The target is a START-like domain-containing protein from Bacteroidota.

Target sequence: MGRTKLQLEFLFKASPNILYTFLTTPACIVRWFCDKAEVDEHQITYSWSGNEEVALILADHEEEVLRLKWADSDYDSEYLEFKISESPVTGETILELTDFCDENELNDTRQYWNQQIKNLQKECGG

Starting nanobody, numbered sequentially along the chain: QLQLVETGGGLVKPGGSLRLSCVVSGFSIGNYIMAWVRQAPGKELEWVSSIRRFSGKTYYEDSVKGRFTISTDNAKNTLYLQMSSLKPEDTAVYYCARARVIFGELRVTHWGQGTQVTVSS

This is the structural model for those sequences.
């Protein structure tokens, strides 16, 4: 089964600063994504029901890009990316999300992220 | 080539003890969530115990708490399950497993071949 790239786009009413804060601040991350989070300059550690996953920070450009790599990934070229920009037409905040998955998990992965981002939109004011 | 190879299973009388070993090659066990999962005849797979990377926190299924101990020897890249006070209901194939969180849930990503444990008179 092959690996495929998933790219999604979402609109937010929240500013790039607020959205970036919800991606990188532990107290904010736990409001939408996981049960516990720890962040330092090299990695983010997420926890669900006491099970930890470590994401290595590949790129962190404040209010623009957070690119992560799961430390236990078997696929060196894959990443999870949150890219933040503003629409030049409307001024709305745009979140571009990139993930990778097995081809047969594409619909499940899309549904998962749609739900997580819906939670994020609710928590950060849209 | 990733491999998880279990040994140490066998036939034991109730009240007895066994130590299962899982020798791992192709990755360092200290960097992953490692687990023991069992399947009794005619039953579904059951998580027995796991050990979290980094924190070293352990989980045990209720029926084995106090009787089973999961541990690692990172220098030998080996996962262990010390089983004591064995009961007939512990009869199962025991699998060494590597796991990760997927969609917020712990799931096995790599399996060993399994080793049979039989507890009977």
């Amino acid at each position: 089964m092959g690996r495929t790239k998933l790219q999604l786009e979402f609109l937010f009413k929240a500013s790039p600063n607020i959205l970036y804060t919800f991606l990188t601040t532990p107290a904010c991350i736990v409001r939408w994504f996981c049960d516990k989070a720890e962040v330092d300059e090299h990695q983010i550690t997420y926890s669900w029901s006491g099970n930890e996953e470590v994401a290595l920070i590949l790129a962190d450009h404040e209010e623009e890009v957070l690119r992560l790599k799961w430390a236990d990934s078997d696929y060196d070229s894959e990443y999870l990316e949150f890219k933040i920009s503003e629409s030049p037409v409307t001024g709305e905040t745009i979140l571009e999300l990139t993930d990778f998955c097995d081809e047969n998990e594409l619909n499940d992965t899309r549904q998962y992220w749609n739900q997580q981002i819906k939670n994020l939109q609710k928590e950060c004011g849209g | 080539q990733l491999q998880l190879v279990e040994t140490g299973g066998g036939l034991v009388k109730p009240g007895g003890s066994l130590r299962l070993s899982c020798v791992v090659s192709g990755f360092s066990i200290g960097n992953y969530i490692m687990a023991w999962v069992r399947q009794a005849p005619g039953k579904e797979l059951e998580w027995v115990s796991s050990i979290r990377r980094f924190s070293g926190k352990t989980y045990y299924e209720d029926s084995v708490k106090g009787r089973f101990t999961i541990s690692t020897d990172n220098a030998k890249n080996t996962l262990y399950l010390q089983m004591s006070s064995l009961k007939p209901e512990d009869t199962a194939v025991y699998y060494c497993a590597r796991a990760r969180v997927i969609f917020g849930e712990l799931r096995v990503t790599h399996w060993g071949q399994g080793t049979q444990v039989t507890v009977s008179s």

All structures and outcomes here are computed predictions rather than measurements, and real binding may differ.

What happens with Y32H in the binder's CDR1, where tyrosine rests against the target's Asp72? The mutant ranks better and becomes the reference. His32 keeps that contact, and the binder's Arg100 gains packing and a salt bridge with target Glu53. The smaller ring may let the neighbouring loop settle against this acidic patch.

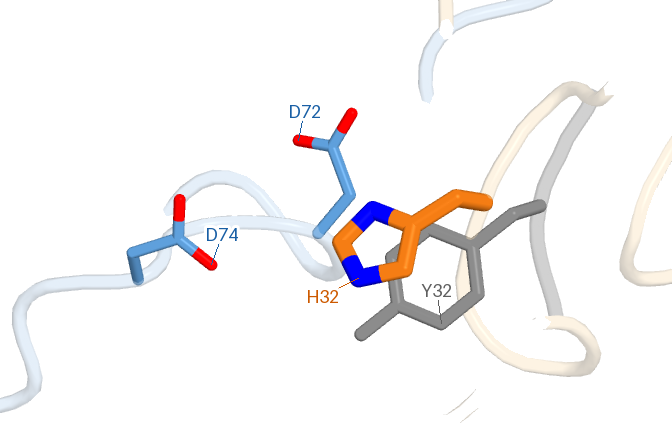
Y32H beside target Asp72 and Asp74, with the old side chain gray, the new one orange and target residues blue. In every panel, a dashed line is a polar contact in that particular model; the text counts only contacts that most of the models share.

How do I33L, R52K and R100H fare together? Ile33 grazes target Glu52 and Glu53, Arg52 touches Asn51 and hydrogen-bonds to the Gly50 backbone, and Arg100 forms salt bridges with Glu53 and Asp72. Computed binding goes down sharply, with no reliable pose. Histidine is mostly neutral, so losing the charge at 100 is a plausible cause, though the three mutations cannot be separated.

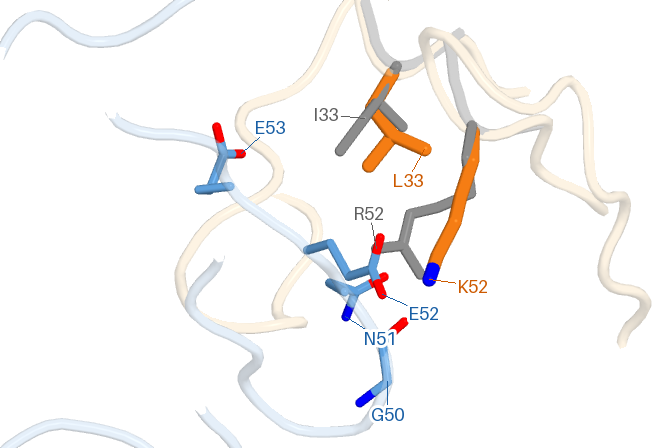
R52K and I33L laid onto the reference pose, near target Gly50 through Glu53.

What about two aromatics, R53F and L106Y? In CDR2, Arg53 pairs with target Glu53, touches Asp72 and hydrogen-bonds to the Glu52 backbone, while Leu106 in CDR3 lies against Asn51. This mutant ranks far worse and cannot be placed with confidence. A bulky, uncharged ring may sit poorly among the carboxylates, or the tyrosine may be at fault.

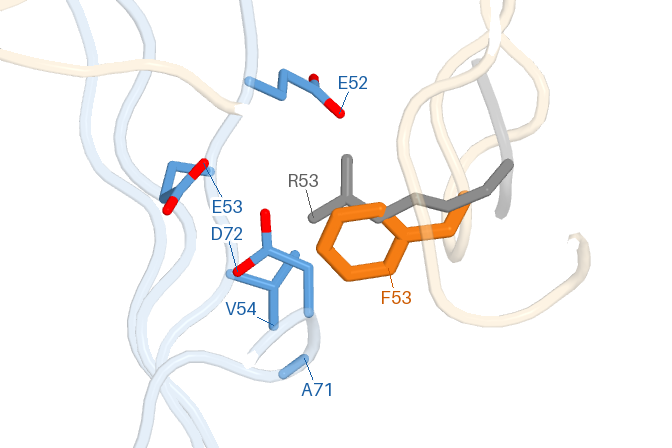
R53F with target Glu52, Glu53, Val54, Ala71 and Asp72.

Where do Y59S, G104W and L106S lead? Tyr59 has no lasting contact, Gly104 skims target Trp48 and Tyr112, and Leu106 meets Asn51. The modelled interaction gets much weaker, and no dependable complex emerges. Tryptophan could crowd or strain CDR3 while serine gives up packing, but no contacts are available to confirm either idea.

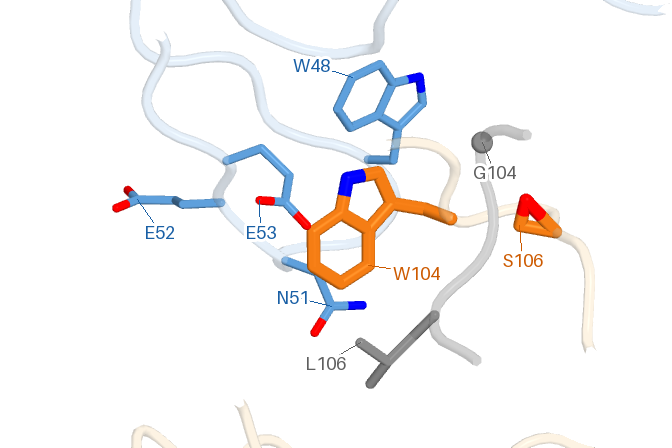
G104W and L106S with target Trp48 and Asn51 through Glu53.

What if CDR3 takes R100F and G104F? These replace the arginine bridging target Glu53 and Asp72 and the glycine beside Trp48 and Tyr112. The pair is expected to reduce affinity greatly, and the pose is uncertain. Lost charge and added bulk are both reasonable suspects.

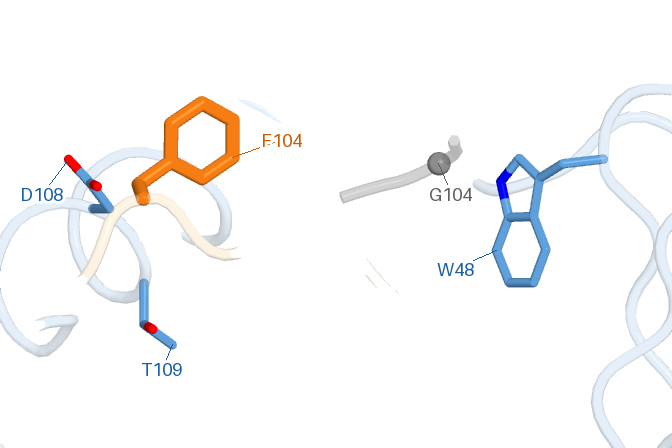
G104F overlaid on the reference pose, with target Trp48, Asp108 and Thr109.

How does the binder respond to R52S, R53T and L106F? Arg52 contacts target Gly50 and Asn51, Arg53 reaches Glu52, Glu53 and Asp72, and Leu106 touches Asn51. The mutant outperforms the reference in silico, and all three mutations are carried forward. The binder's Ser52 and Ser55 now both hydrogen-bond to target Glu52, while its Asn31 gains contact with Ala71 and its Phe54 with Gln43. Thr53 has no stable partner, Phe106 only brushes Asn51, and Arg100 loses its packing against Glu53. Shorter side chains may let CDR2 present its hydroxyls to Glu52, although the credit belongs to the set.

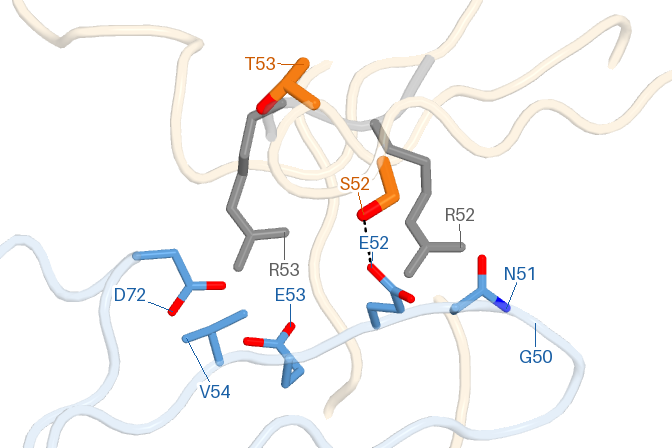
R52S and R53T with target Gly50 through Val54 and Asp72.

What does S55H do to a binder whose Ser55 hydrogen-bonds to target Glu52? Computed binding drops steeply, leaving no trustworthy pose. Here a single mutation is responsible. The site probably favors a small hydroxyl, whose geometry a larger imidazole cannot reproduce.

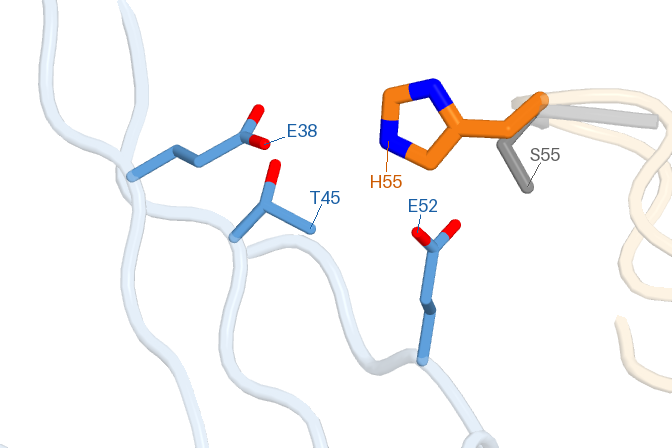
S55H laid onto the reference pose, with target Glu38, Thr45 and Glu52.

And E105L, at a CDR3 glutamate with no consistent target contact? The mutant ranks worse. Leu105 reaches target Tyr112, the binder's Ile102 meets Glu53 and Trp70, and its Arg98 hydrogen-bonds to the Asp72 backbone. However, binder residues Asn31, Phe54 and Phe103 let go of Ala71, Gln43 and Asp108, respectively. The loops seem to shift, and new contacts need not repay those they displace.

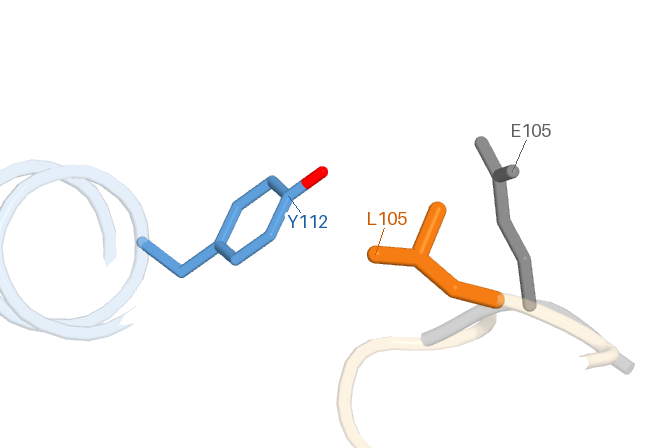
E105L beside target Tyr112.

What follows from H32F with S55I? His32 lies against target Asp72, and Ser55 bonds to Glu52. The modelled interaction becomes far weaker, with no convincing placement. Both replacements put nonpolar groups beside carboxylates. The result fits a need for serine at 55, though Phe32 may contribute.

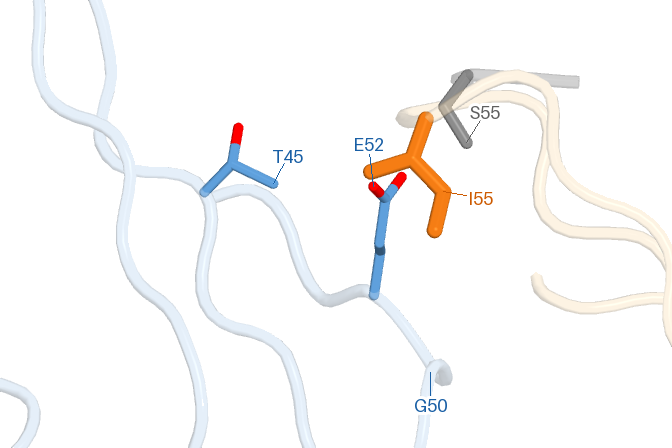
S55I overlaid on the reference pose, with target Thr45, Gly50 and Glu52.

How about I33D and S50T, given that Ile33 now leans on target Asn51 and Ser50 only just reaches it? The mutant underperforms heavily in silico, and its pose is unresolved. Aspartate near target Glu52 and Glu53 would likely be repelled, and threonine's extra methyl could add crowding.

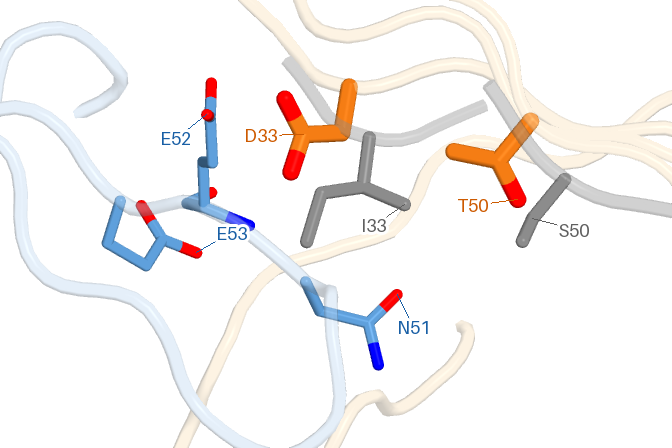
I33D and S50T with target Asn51, Glu52 and Glu53.

What comes of F103H and F106L? Phe103 sits on the target's helical residues Asp108, Thr109 and Tyr112, while Phe106 makes glancing contact with Asn51. The pair is expected to enhance affinity, and this mutant becomes the reference. His103 keeps the same partners and the restored Leu106 packs against Asn51 again, although the binder's Phe54 and Tyr59 lose touch with Gln43 and Gly50. Histidine may suit this partly polar patch, leucine may fit more snugly, or both.

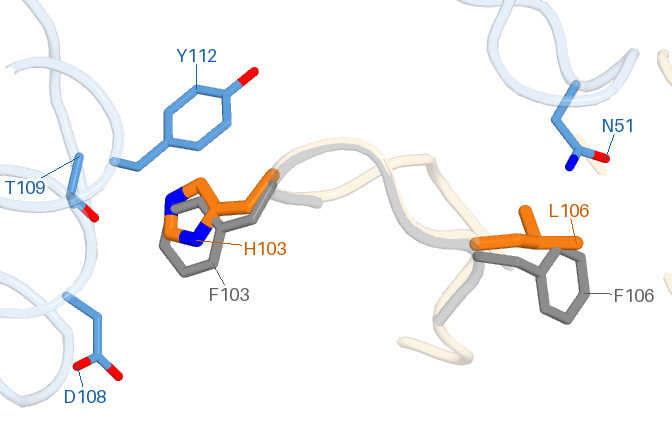
F103H and F106L with target Asn51, Asp108, Thr109 and Tyr112.

Which way do R100N and H103I move the prediction? Arg100 pairs with target Glu53 and Asp72, and His103 covers the helical patch. The mutant ranks far worse and yields no credible pose. Every mutant lacking Arg100 has fared this way, which suggests that its salt bridges matter, but each also carries other mutations.

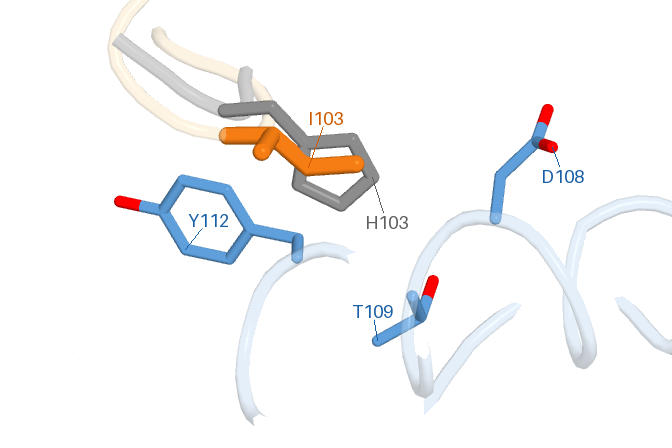
H103I laid onto the reference pose, with target Asp108, Thr109 and Tyr112.

What of N31V with H103L? Asn31 lightly contacts target Ala71 and Asp72, and His103 rests on Asp108, Thr109 and Tyr112. Computed binding is essentially unchanged, so the reference stays. Val31 packs against Ala71 and Leu103 keeps the helical contacts. Elsewhere in the binder, Ser52 moves its hydrogen bond to the Glu52 backbone, Arg100 trades its Glu53 salt bridge for contact with Trp70, and Val101 loses Asn51. Position 103 apparently can do without a ring, though gains and losses may be cancelling.

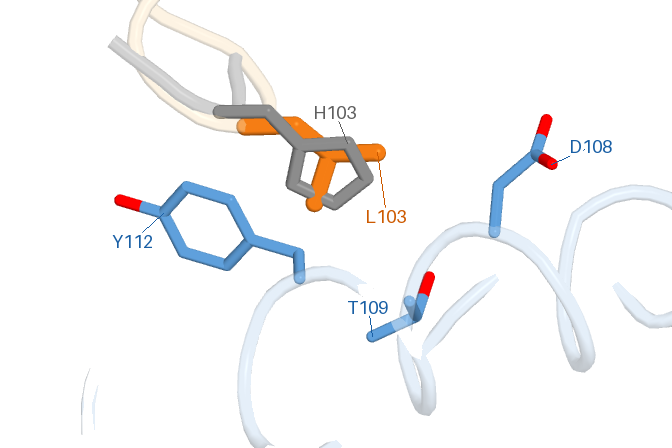
H103L with target Asp108, Thr109 and Tyr112.

What does one more carbon do in V101L? Val101 nestles against target Trp48, Asn51 and Glu53, and its backbone hydrogen-bonds to Glu53. The modelled interaction gets much weaker. Leu101 keeps those neighbours and adds Glu52, but the backbone bond disappears. The binder's His103 also loses Asp108, while Arg100 gains packing on Asp72. The site seems sized for valine, so a larger side chain may displace the loop.

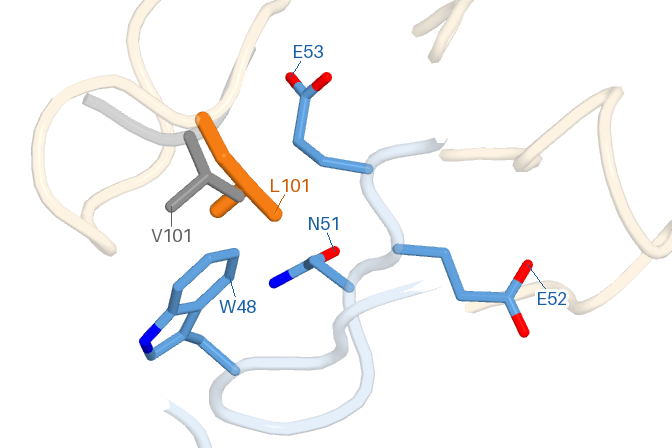
V101L with target Trp48 and Asn51 through Glu53.

How do V101Y and H103R compare with the reference, where valine meets target Trp48, Asn51 and Glu53 and histidine meets the helix? They underperform by a wide margin in silico. Tyr101 retains the backbone bond but loses Asn51. Arg103 keeps the helical contacts, adding a salt bridge to the target's Glu105 and a hydrogen bond to Thr109. Meanwhile the binder's Ser52 loses its bond to Glu52, and Arg100 its salt bridge to Glu53. Bulk at 101 may again disturb the central contacts, though Arg103 could share the blame.

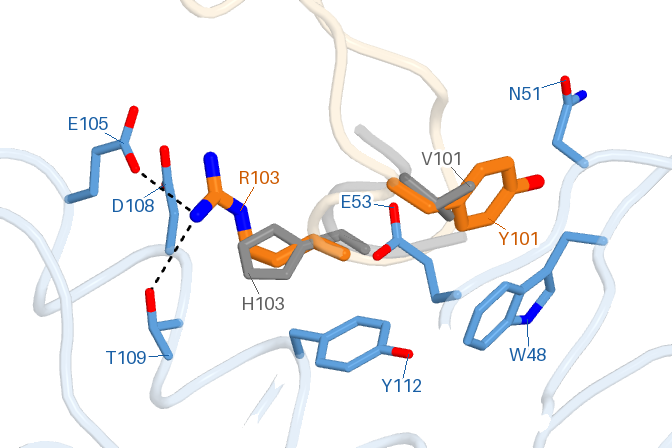
V101Y and H103R with target Trp48, Asn51, Glu53, Glu105, Asp108, Thr109 and Tyr112.

What results from I33L and S52K? Ile33 skirts target Asn51, Glu52 and Glu53, and Ser52 hydrogen-bonds to Glu52. Computed binding goes far down. Leu33 only grazes Asn51, and Lys52 bonds to the Gly50 backbone instead of Glu52. The binder's Ser55 loses its hydrogen bond to Glu52, and Lys57 its packing and salt bridge there. A long side chain at 52 may break up this cluster despite its complementary charge, although I33L is never tested alone.

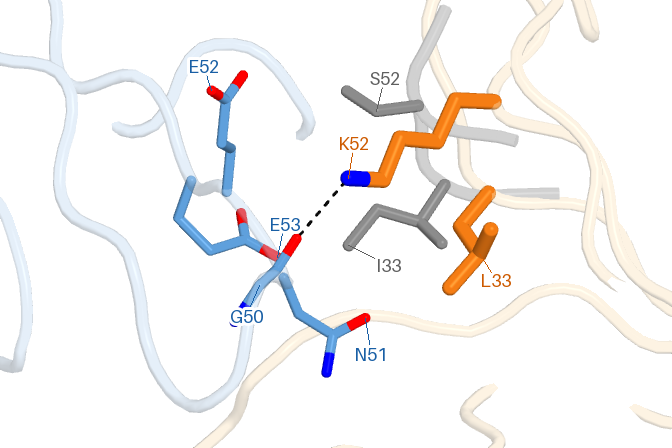
S52K and I33L with target Gly50 through Glu53.

The best design overall carries Y32H, R52S, R53T and F103H, with position 106 back at leucine. It ranks far better than the start, and its interface is confidently predicted.

Final sequence: QLQLVETGGGLVKPGGSLRLSCVVSGFSIGNHIMAWVRQAPGKELEWVSSISTFSGKTYYEDSVKGRFTISTDNAKNTLYLQMSSLKPEDTAVYYCARARVIHGELRVTHWGQGTQVTVSS

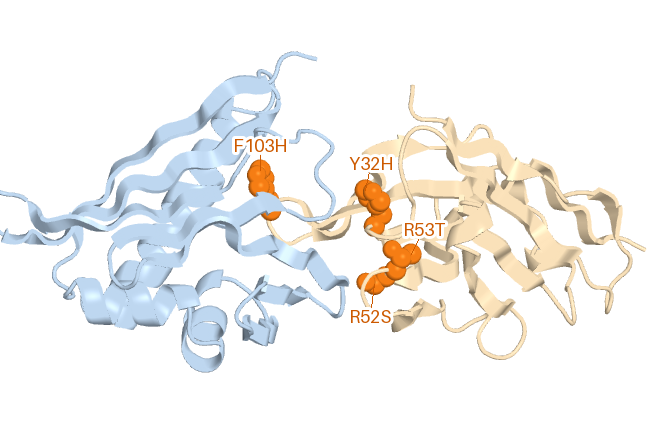
The final complex, with the target pale blue, the binder pale orange and side chains that differ from the start as orange spheres.

What, then, does this target want? The predictions favor a binder that meets its acidic surface with well-placed charges and small hydrogen-bond donors. In CDR2, Ser52, Ser55 and Lys57 gather around target Glu52, while Phe54 covers Val54 and Ala71. In CDR1, His32 rests on target Asp72. In CDR3, Arg98 pairs with target Asp74, and Arg100 with Glu53 and Asp72. The same loop supplies close packing: a compact Val101 by Trp48 with its backbone bonded to Glu53, Leu106 on Asn51, and histidine, or perhaps leucine, at 103 against the helix.

The clearest things to avoid, each tested alone, are histidine at binder position 55 and leucine at 101 or, less severely, 105. Combined mutants argue more tentatively against replacing Arg100, enlarging Gly104 or putting an acid at 33. Throughout, the predictions favor preserving the fit around target Glu52 and Glu53 over adding bulk or extra contacts.